A tyrosine stood on a loop at one edge of the binding site, beside a mostly helical surface that mixed nonpolar side chains with charged ones. It belonged to our target, a TetR family transcriptional regulator C-terminal domain-containing protein from Staphylococcus.

The target sequence was: MGHLFRCISCLNQVIFAKNEIYCINEKKSLAMINEFPIKPKNYKNRIDNIVSSLSMDEYKTKQSIEELRKIIEETNRL

We began with this 71-residue minibinder: SKAEIKRRLEAAADQVQDDIDDAQDDVDEAESGDLSSADAQENRLDAMEILQNFYELLELVQRAIEDIDNN

A model of the two together, with the target as the first chain:
Amino acid sequence: MGHLFRCISCLNQVIFAKNEIYCINEKKSLAMINEFPIKPKNYKNRIDNIVSSLSMDEYKTKQSIEELRKIIEETNRL
Amino acid sequence: SKAEIKRRLEAAADQVQDDIDDAQDDVDEAESGDLSSADAQENRLDAMEILQNFYELLELVQRAIEDIDNN
């Protein structure tokens, strides 16, 4: 549970770095990234879906793990 | 500034290393249990995949740090 959230926090920092922007307010990270030119496709929506799945149903954890791996791989190719 | 971005990435790398240790503990726990059921095997595989995600994430952060140093 907490592992996936920490992974998302780290991904956000990498995306900020790729856009050469320092993030002061982590609470607004997804909104800021949504306006960035360098980011994974549909990043905000994909992360929102992962987070909502974690909060409600551990059965969806496998799907979230797989989606997060895809996002990591896409971020690596940016 | 590049220095601020780099310090942020270095803190993220430190956190990811702690997350790797924690995820490795989860894998060790899953492997030490009874693996005779499909649910237990799936739980083990999920834990292993989480650990793999953190290893890939650490490499991603380290490359981002190197990119700052080279630019």

All the structures and binding effects here came from computation, and none from experiment. Each mutant of the binder was made from, and compared with, the best design so far, which I'll call the baseline.

We started with Ala23 to Val, where the binder's first helix only grazed the target's His3. This was expected to make little difference, so the baseline stayed. Valine settled against His3, but the binder's Asp26 and Ile50 lost touch with that histidine, perhaps cancelling the gain.

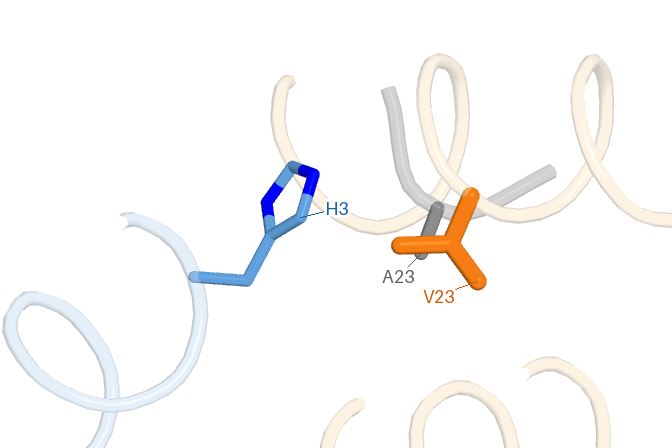
Ala23 to Val is shown with the old side chain in gray, the new one in orange and the target's His3 in blue. Each close-up shows one of several predicted models, with close polar atoms joined by dashes; the text goes by what most predictions agree on, which may be fewer bonds.

Next came Glu56 to Leu, Leu57 to Ile and Leu60 to Phe, all on the second helix. Glu56 sat near the target's like-charged Glu73, Leu57 lay against its Cys7, Cys10 and Leu11, and Leu60 met its Val14, Thr75 and Asn76. Together they were expected to hurt. The mutant could not be placed reliably on the target, so no contacts explained the loss.

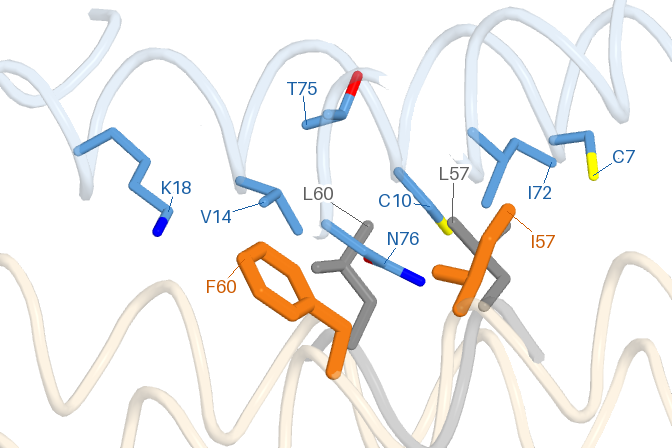
Leu60 to Phe and Leu57 to Ile appear with target residues including Cys7, Cys10, Val14 and Asn76.

Another mutant combined Ile5 to Val, Glu42 to Asp and Leu57 to Lys. Ile5 rested on the target's Ala17 and its loop from Glu20 to Tyr22, Glu42 brushed its Lys62, and Leu57 covered its cysteines. This set was expected to hurt badly, and its binding position was uncertain. Putting a charge on a nonpolar patch may have been costly, though the lysine was not tested alone.

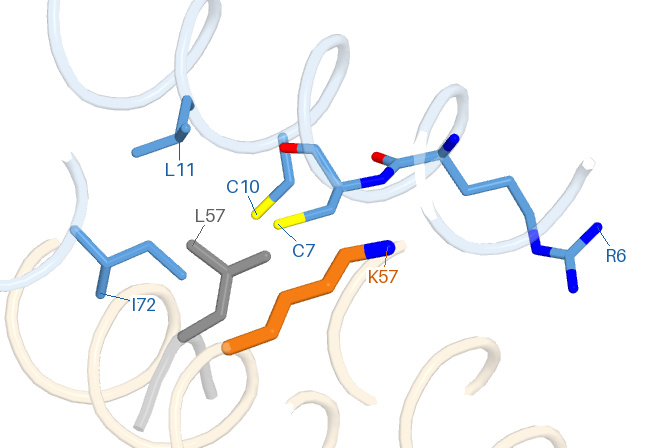
Leu57 to Lys is drawn with the target's Arg6, Cys7, Cys10, Leu11 and Ile72.

Asp22 to Gly came with Leu57 to Val and Leu60 to Phe. Asp22 skimmed the target's His3 and Arg6, while the leucines covered its helix from Cys7 to Val14. The combination was expected to hurt a great deal, and no dependable complex emerged. Glycine can destabilize a helix and phenylalanine needs room, but these possibilities could not be separated.

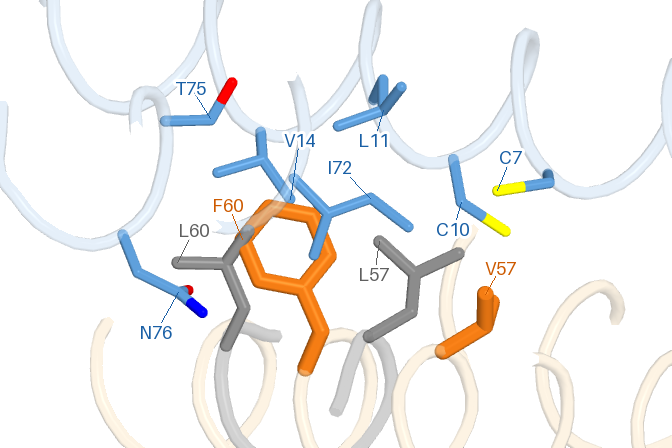
Leu60 to Phe and Leu57 to Val appear with target residues including Cys10, Leu11, Val14 and Asn76.

Asp14 to Ser changed a binder residue that had no lasting contact with the target. It was expected to neither help nor hurt. Serine made no lasting contact either, which probably explained the indifference.

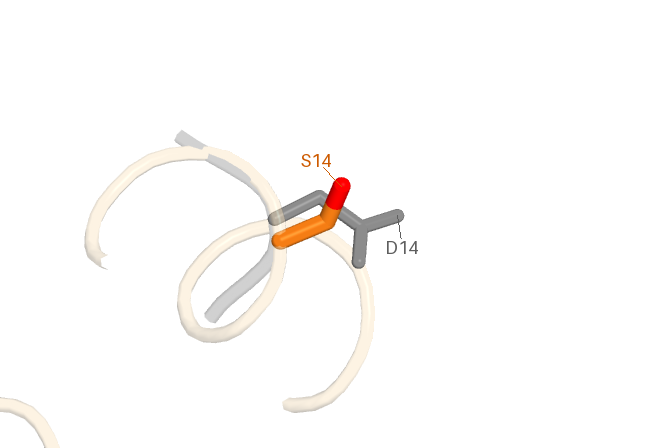
Asp14 to Ser is shown, with no target residue near enough to draw.

Then came Glu4 to Ala, Leu9 to Gly and Glu49 to Met. Glu4 touched the target's Tyr22, Leu9 its Val14 and Ala17, and Glu49 its Ile65, close to its acidic Glu66. The trio was expected to hurt. Methionine lay against Ile65 and Glu66, but alanine and glycine no longer held the target, and the binder's Arg8 and Asn53 lost hydrogen bonds to the target backbone. Those losses plausibly outweighed any relief from repulsion.

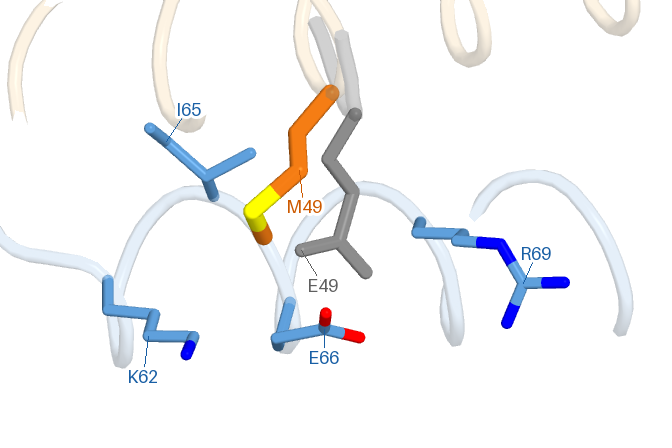
Glu49 to Met is drawn with the target's Lys62, Ile65, Glu66 and Arg69.

Glu4 to Asp shortened the side chain leaning on the target's Tyr22. Predicted binding was about the same, likely because aspartate kept both the charge and the contact. The binder's Arg8 also gained a hydrogen bond to that tyrosine.

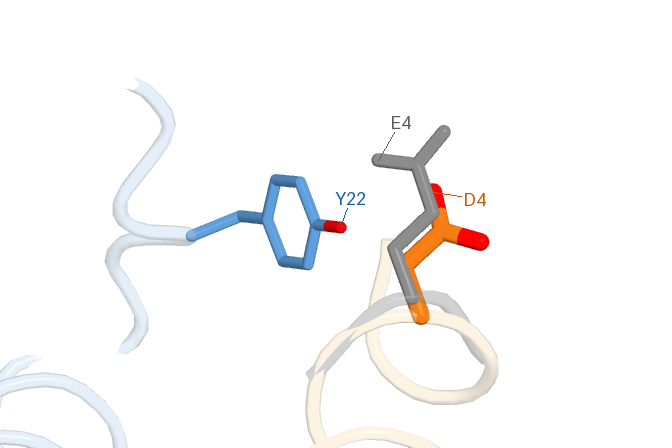
Glu4 to Asp appears beside the target's Tyr22.

Arg8 to Met replaced a residue that hydrogen-bonded to the target's Gln13 and Cys23 backbone, leaned on its Tyr22 and formed a salt bridge with its Glu26. No real change was expected. Methionine nestled among the target's Gln13, Ala17, Tyr22 and Cys23, suggesting that nonpolar packing could stand in for the polar bonds.

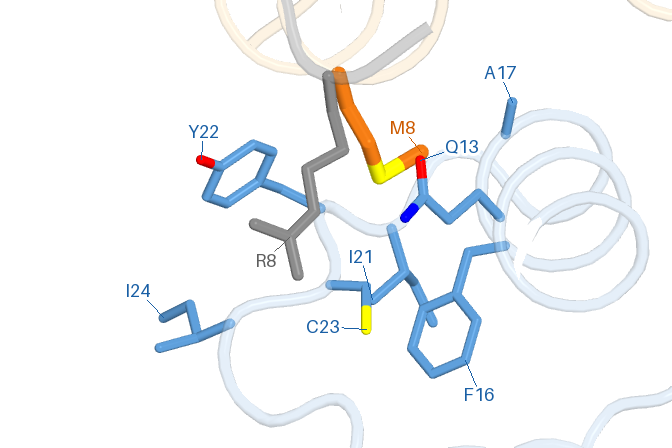
Arg8 to Met is shown with target residues including Gln13, Ala17, Tyr22 and Cys23.

The next mutant joined Asp26 to Trp, Asn53 to Tyr and Leu57 to Lys. Asp26 hydrogen-bonded to the target's His3, Asn53 bonded to its Ile65 backbone and touched its Arg69 and Ile72, and Leu57 faced its cysteines. These mutations were expected to hurt. Without a trustworthy placement, crowding and buried charge remained only guesses.

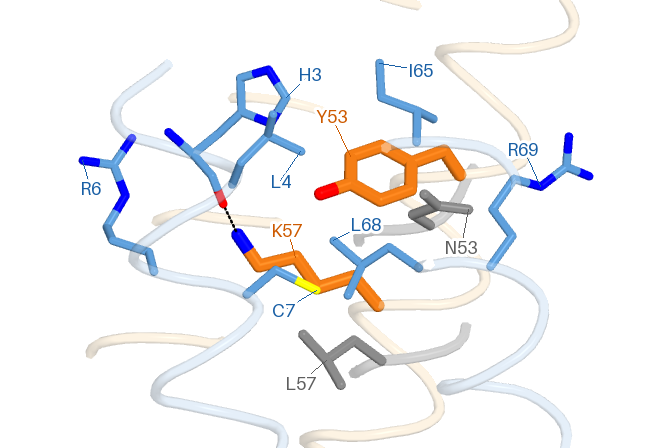
Asn53 to Tyr and Leu57 to Lys appear with target residues including His3, Cys7, Ile65 and Arg69.

Leu9 to Ile moved a branch in the side chain that met the target's Val14 and Ala17. It was expected to hurt. Isoleucine kept those contacts and added the target's Gln13, so the contacts did not explain the result. Branching nearer the backbone may have suited this helical position less well.

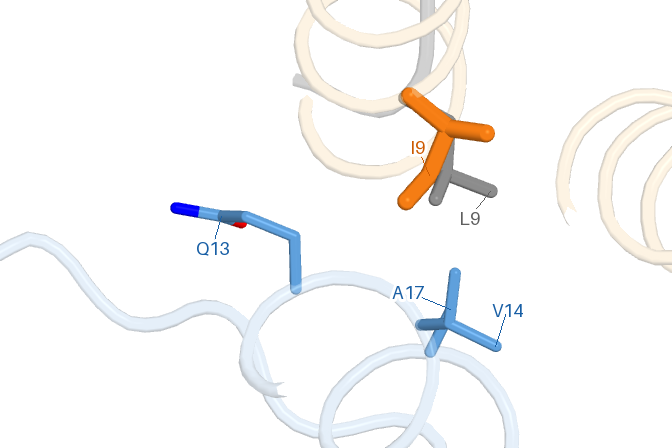
Leu9 to Ile is drawn with the target's Gln13, Val14 and Ala17.

Arg8 to Tyr returned to the arginine that linked the target's Gln13, Cys23 and Glu26. This was expected to hurt, and the complex was poorly defined. Perhaps a rigid ring could not fit where flexible arginine and methionine had.

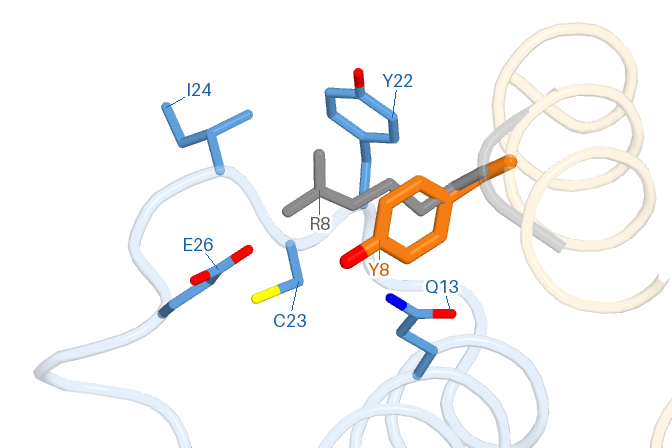
Arg8 to Tyr is shown with the target's Gln13, Tyr22, Cys23, Ile24 and Glu26.

Phe54 to Tyr, Val61 to Leu and Asp67 to Glu arrived together. Phe54 lay on the target's His3 and Cys7, Val61 scarcely reached its Cys10 and Val14, and Asp67 had no regular partner. This mutant was expected to help, and it replaced the starting design as the baseline. Tyrosine hydrogen-bonded to the target's His3, at both side chain and backbone, and also met its Arg6. Leucine rested against Cys10 and Val14, while glutamate remained unpaired. Better bonding and longer reach may both have contributed, but neither was isolated.

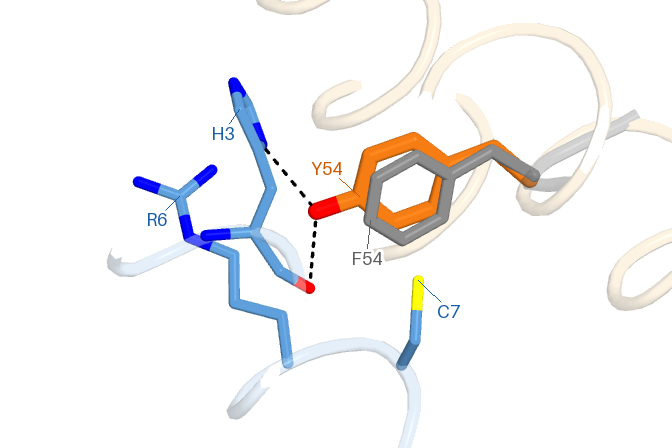
Phe54 to Tyr appears with the target's His3, Arg6 and Cys7.

Ile5 to Met altered the residue resting on the target's Ala17, Glu20, Ile21 and Tyr22. The mutation was expected to help and was carried forward. Methionine kept only Tyr22, and the binder's Glu4, Leu9 and Val16 lost some packing. However, its Ser1 now formed a backbone-to-backbone hydrogen bond with Tyr22, its Lys2 leaned on that residue, and its Asn53 bonded to the target's His3. The flexible side chain may have let the binder's tip settle against the loop.

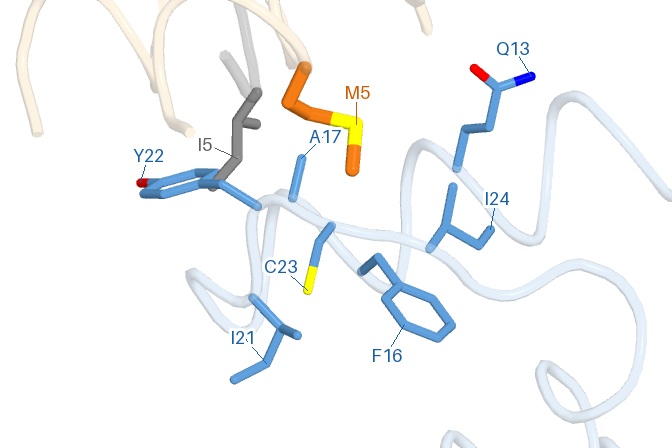
Ile5 to Met is drawn with target residues including Ala17, Ile21, Tyr22 and Ile24.

Leu60 to Ala trimmed the side chain facing the target's Val14, Thr75 and Asn76. Expected to help, it too joined the baseline. Alanine still touched Val14, and the binder backbone at positions 56 and 60 now hydrogen-bonded to Asn76, although the binder's Arg63 lost a bond there. A smaller residue probably let the helix approach more closely, consistent with the poor showing of both mutants carrying phenylalanine here.

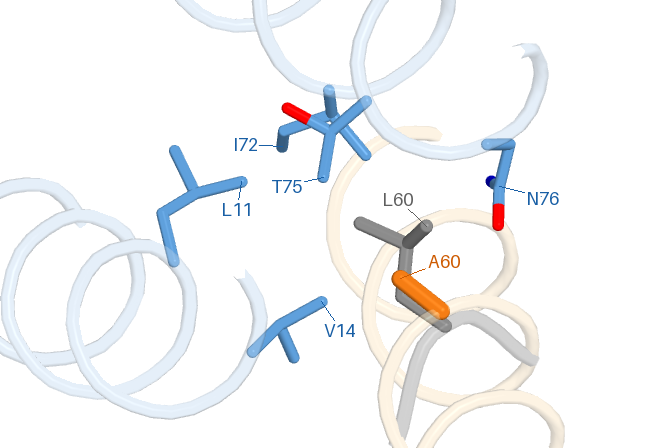
Leu60 to Ala is shown with the target's Leu11, Val14, Ile72, Thr75 and Asn76.

Lys2 to Met removed the charge from a residue lying against the target's Tyr22. It was expected to hurt severely and was dropped. Methionine met the target's Glu20 instead, and the binder's Ser1 lost its backbone bond to Tyr22. New packing by the binder's Glu4 and Met5 apparently could not compensate.

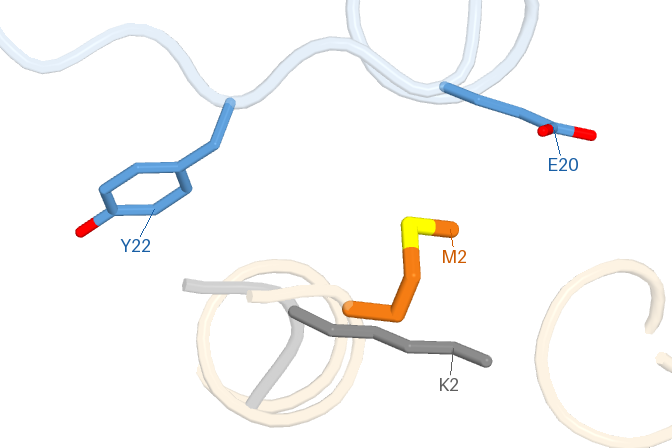
Lys2 to Met appears with the target's Glu20 and Tyr22.

Leu57 to Val shortened a side chain that by now touched the target's Arg6, Cys7, Cys10, Leu11 and Ile72. The expected effect was neutral, and the baseline stood. Valine kept the cysteines and Ile72, which seemed to suffice. That pointed toward its companion mutations as the cause of the earlier loss, although the baseline had since changed.

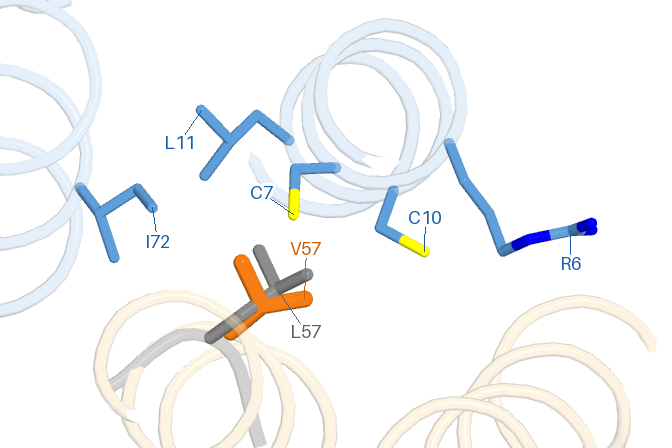
Leu57 to Val is drawn with the target's Arg6, Cys7, Cys10, Leu11 and Ile72.

The best design therefore carried Ile5 to Met, Phe54 to Tyr, Leu60 to Ala, Val61 to Leu and Asp67 to Glu. Relative to the start, these were expected to help greatly, and the interface was modelled with confidence.

Its sequence was: SKAEMKRRLEAAADQVQDDIDDAQDDVDEAESGDLSSADAQENRLDAMEILQNYYELLEALQRAIEEIDNN

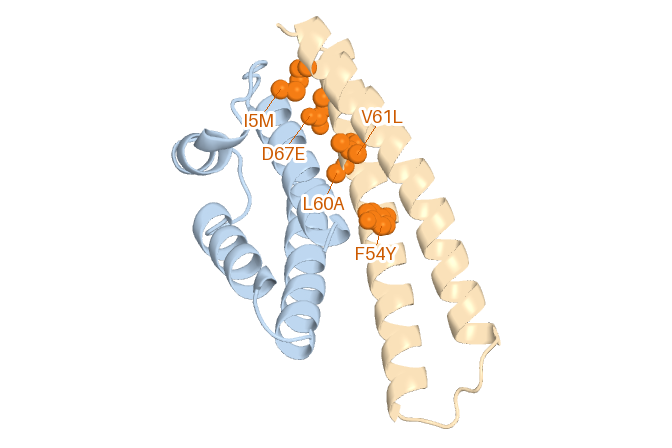
The whole final complex shows the target in pale blue, the binder in pale orange and the mutated side chains as orange spheres.

So what did this target want? Along its helices, the predictions favored hydrogen bonds from the binder's Asn53 and Tyr54 to the target's His3, nonpolar side chains at binder positions 57 and 61 over the target's cysteines and Val14, and a small residue at 60 beside its Asn76. Around that core, the binder's Asp19, Asp46, Glu49 and Glu67 paired with the target's Arg6, Lys62, Arg69 and Lys18, respectively.

Near the target's Tyr22 loop, the predictions favored a backbone bond from the binder's Ser1, lysine at 2, methionine at 5, a flexible side chain at 8 and leucine at 9. They disfavored methionine at 2, tyrosine at 8 and isoleucine at 9. On the weaker evidence of combined mutations, they also argued against lysine at 57, a bulky ring at 60 and glycine within the binder's first helix.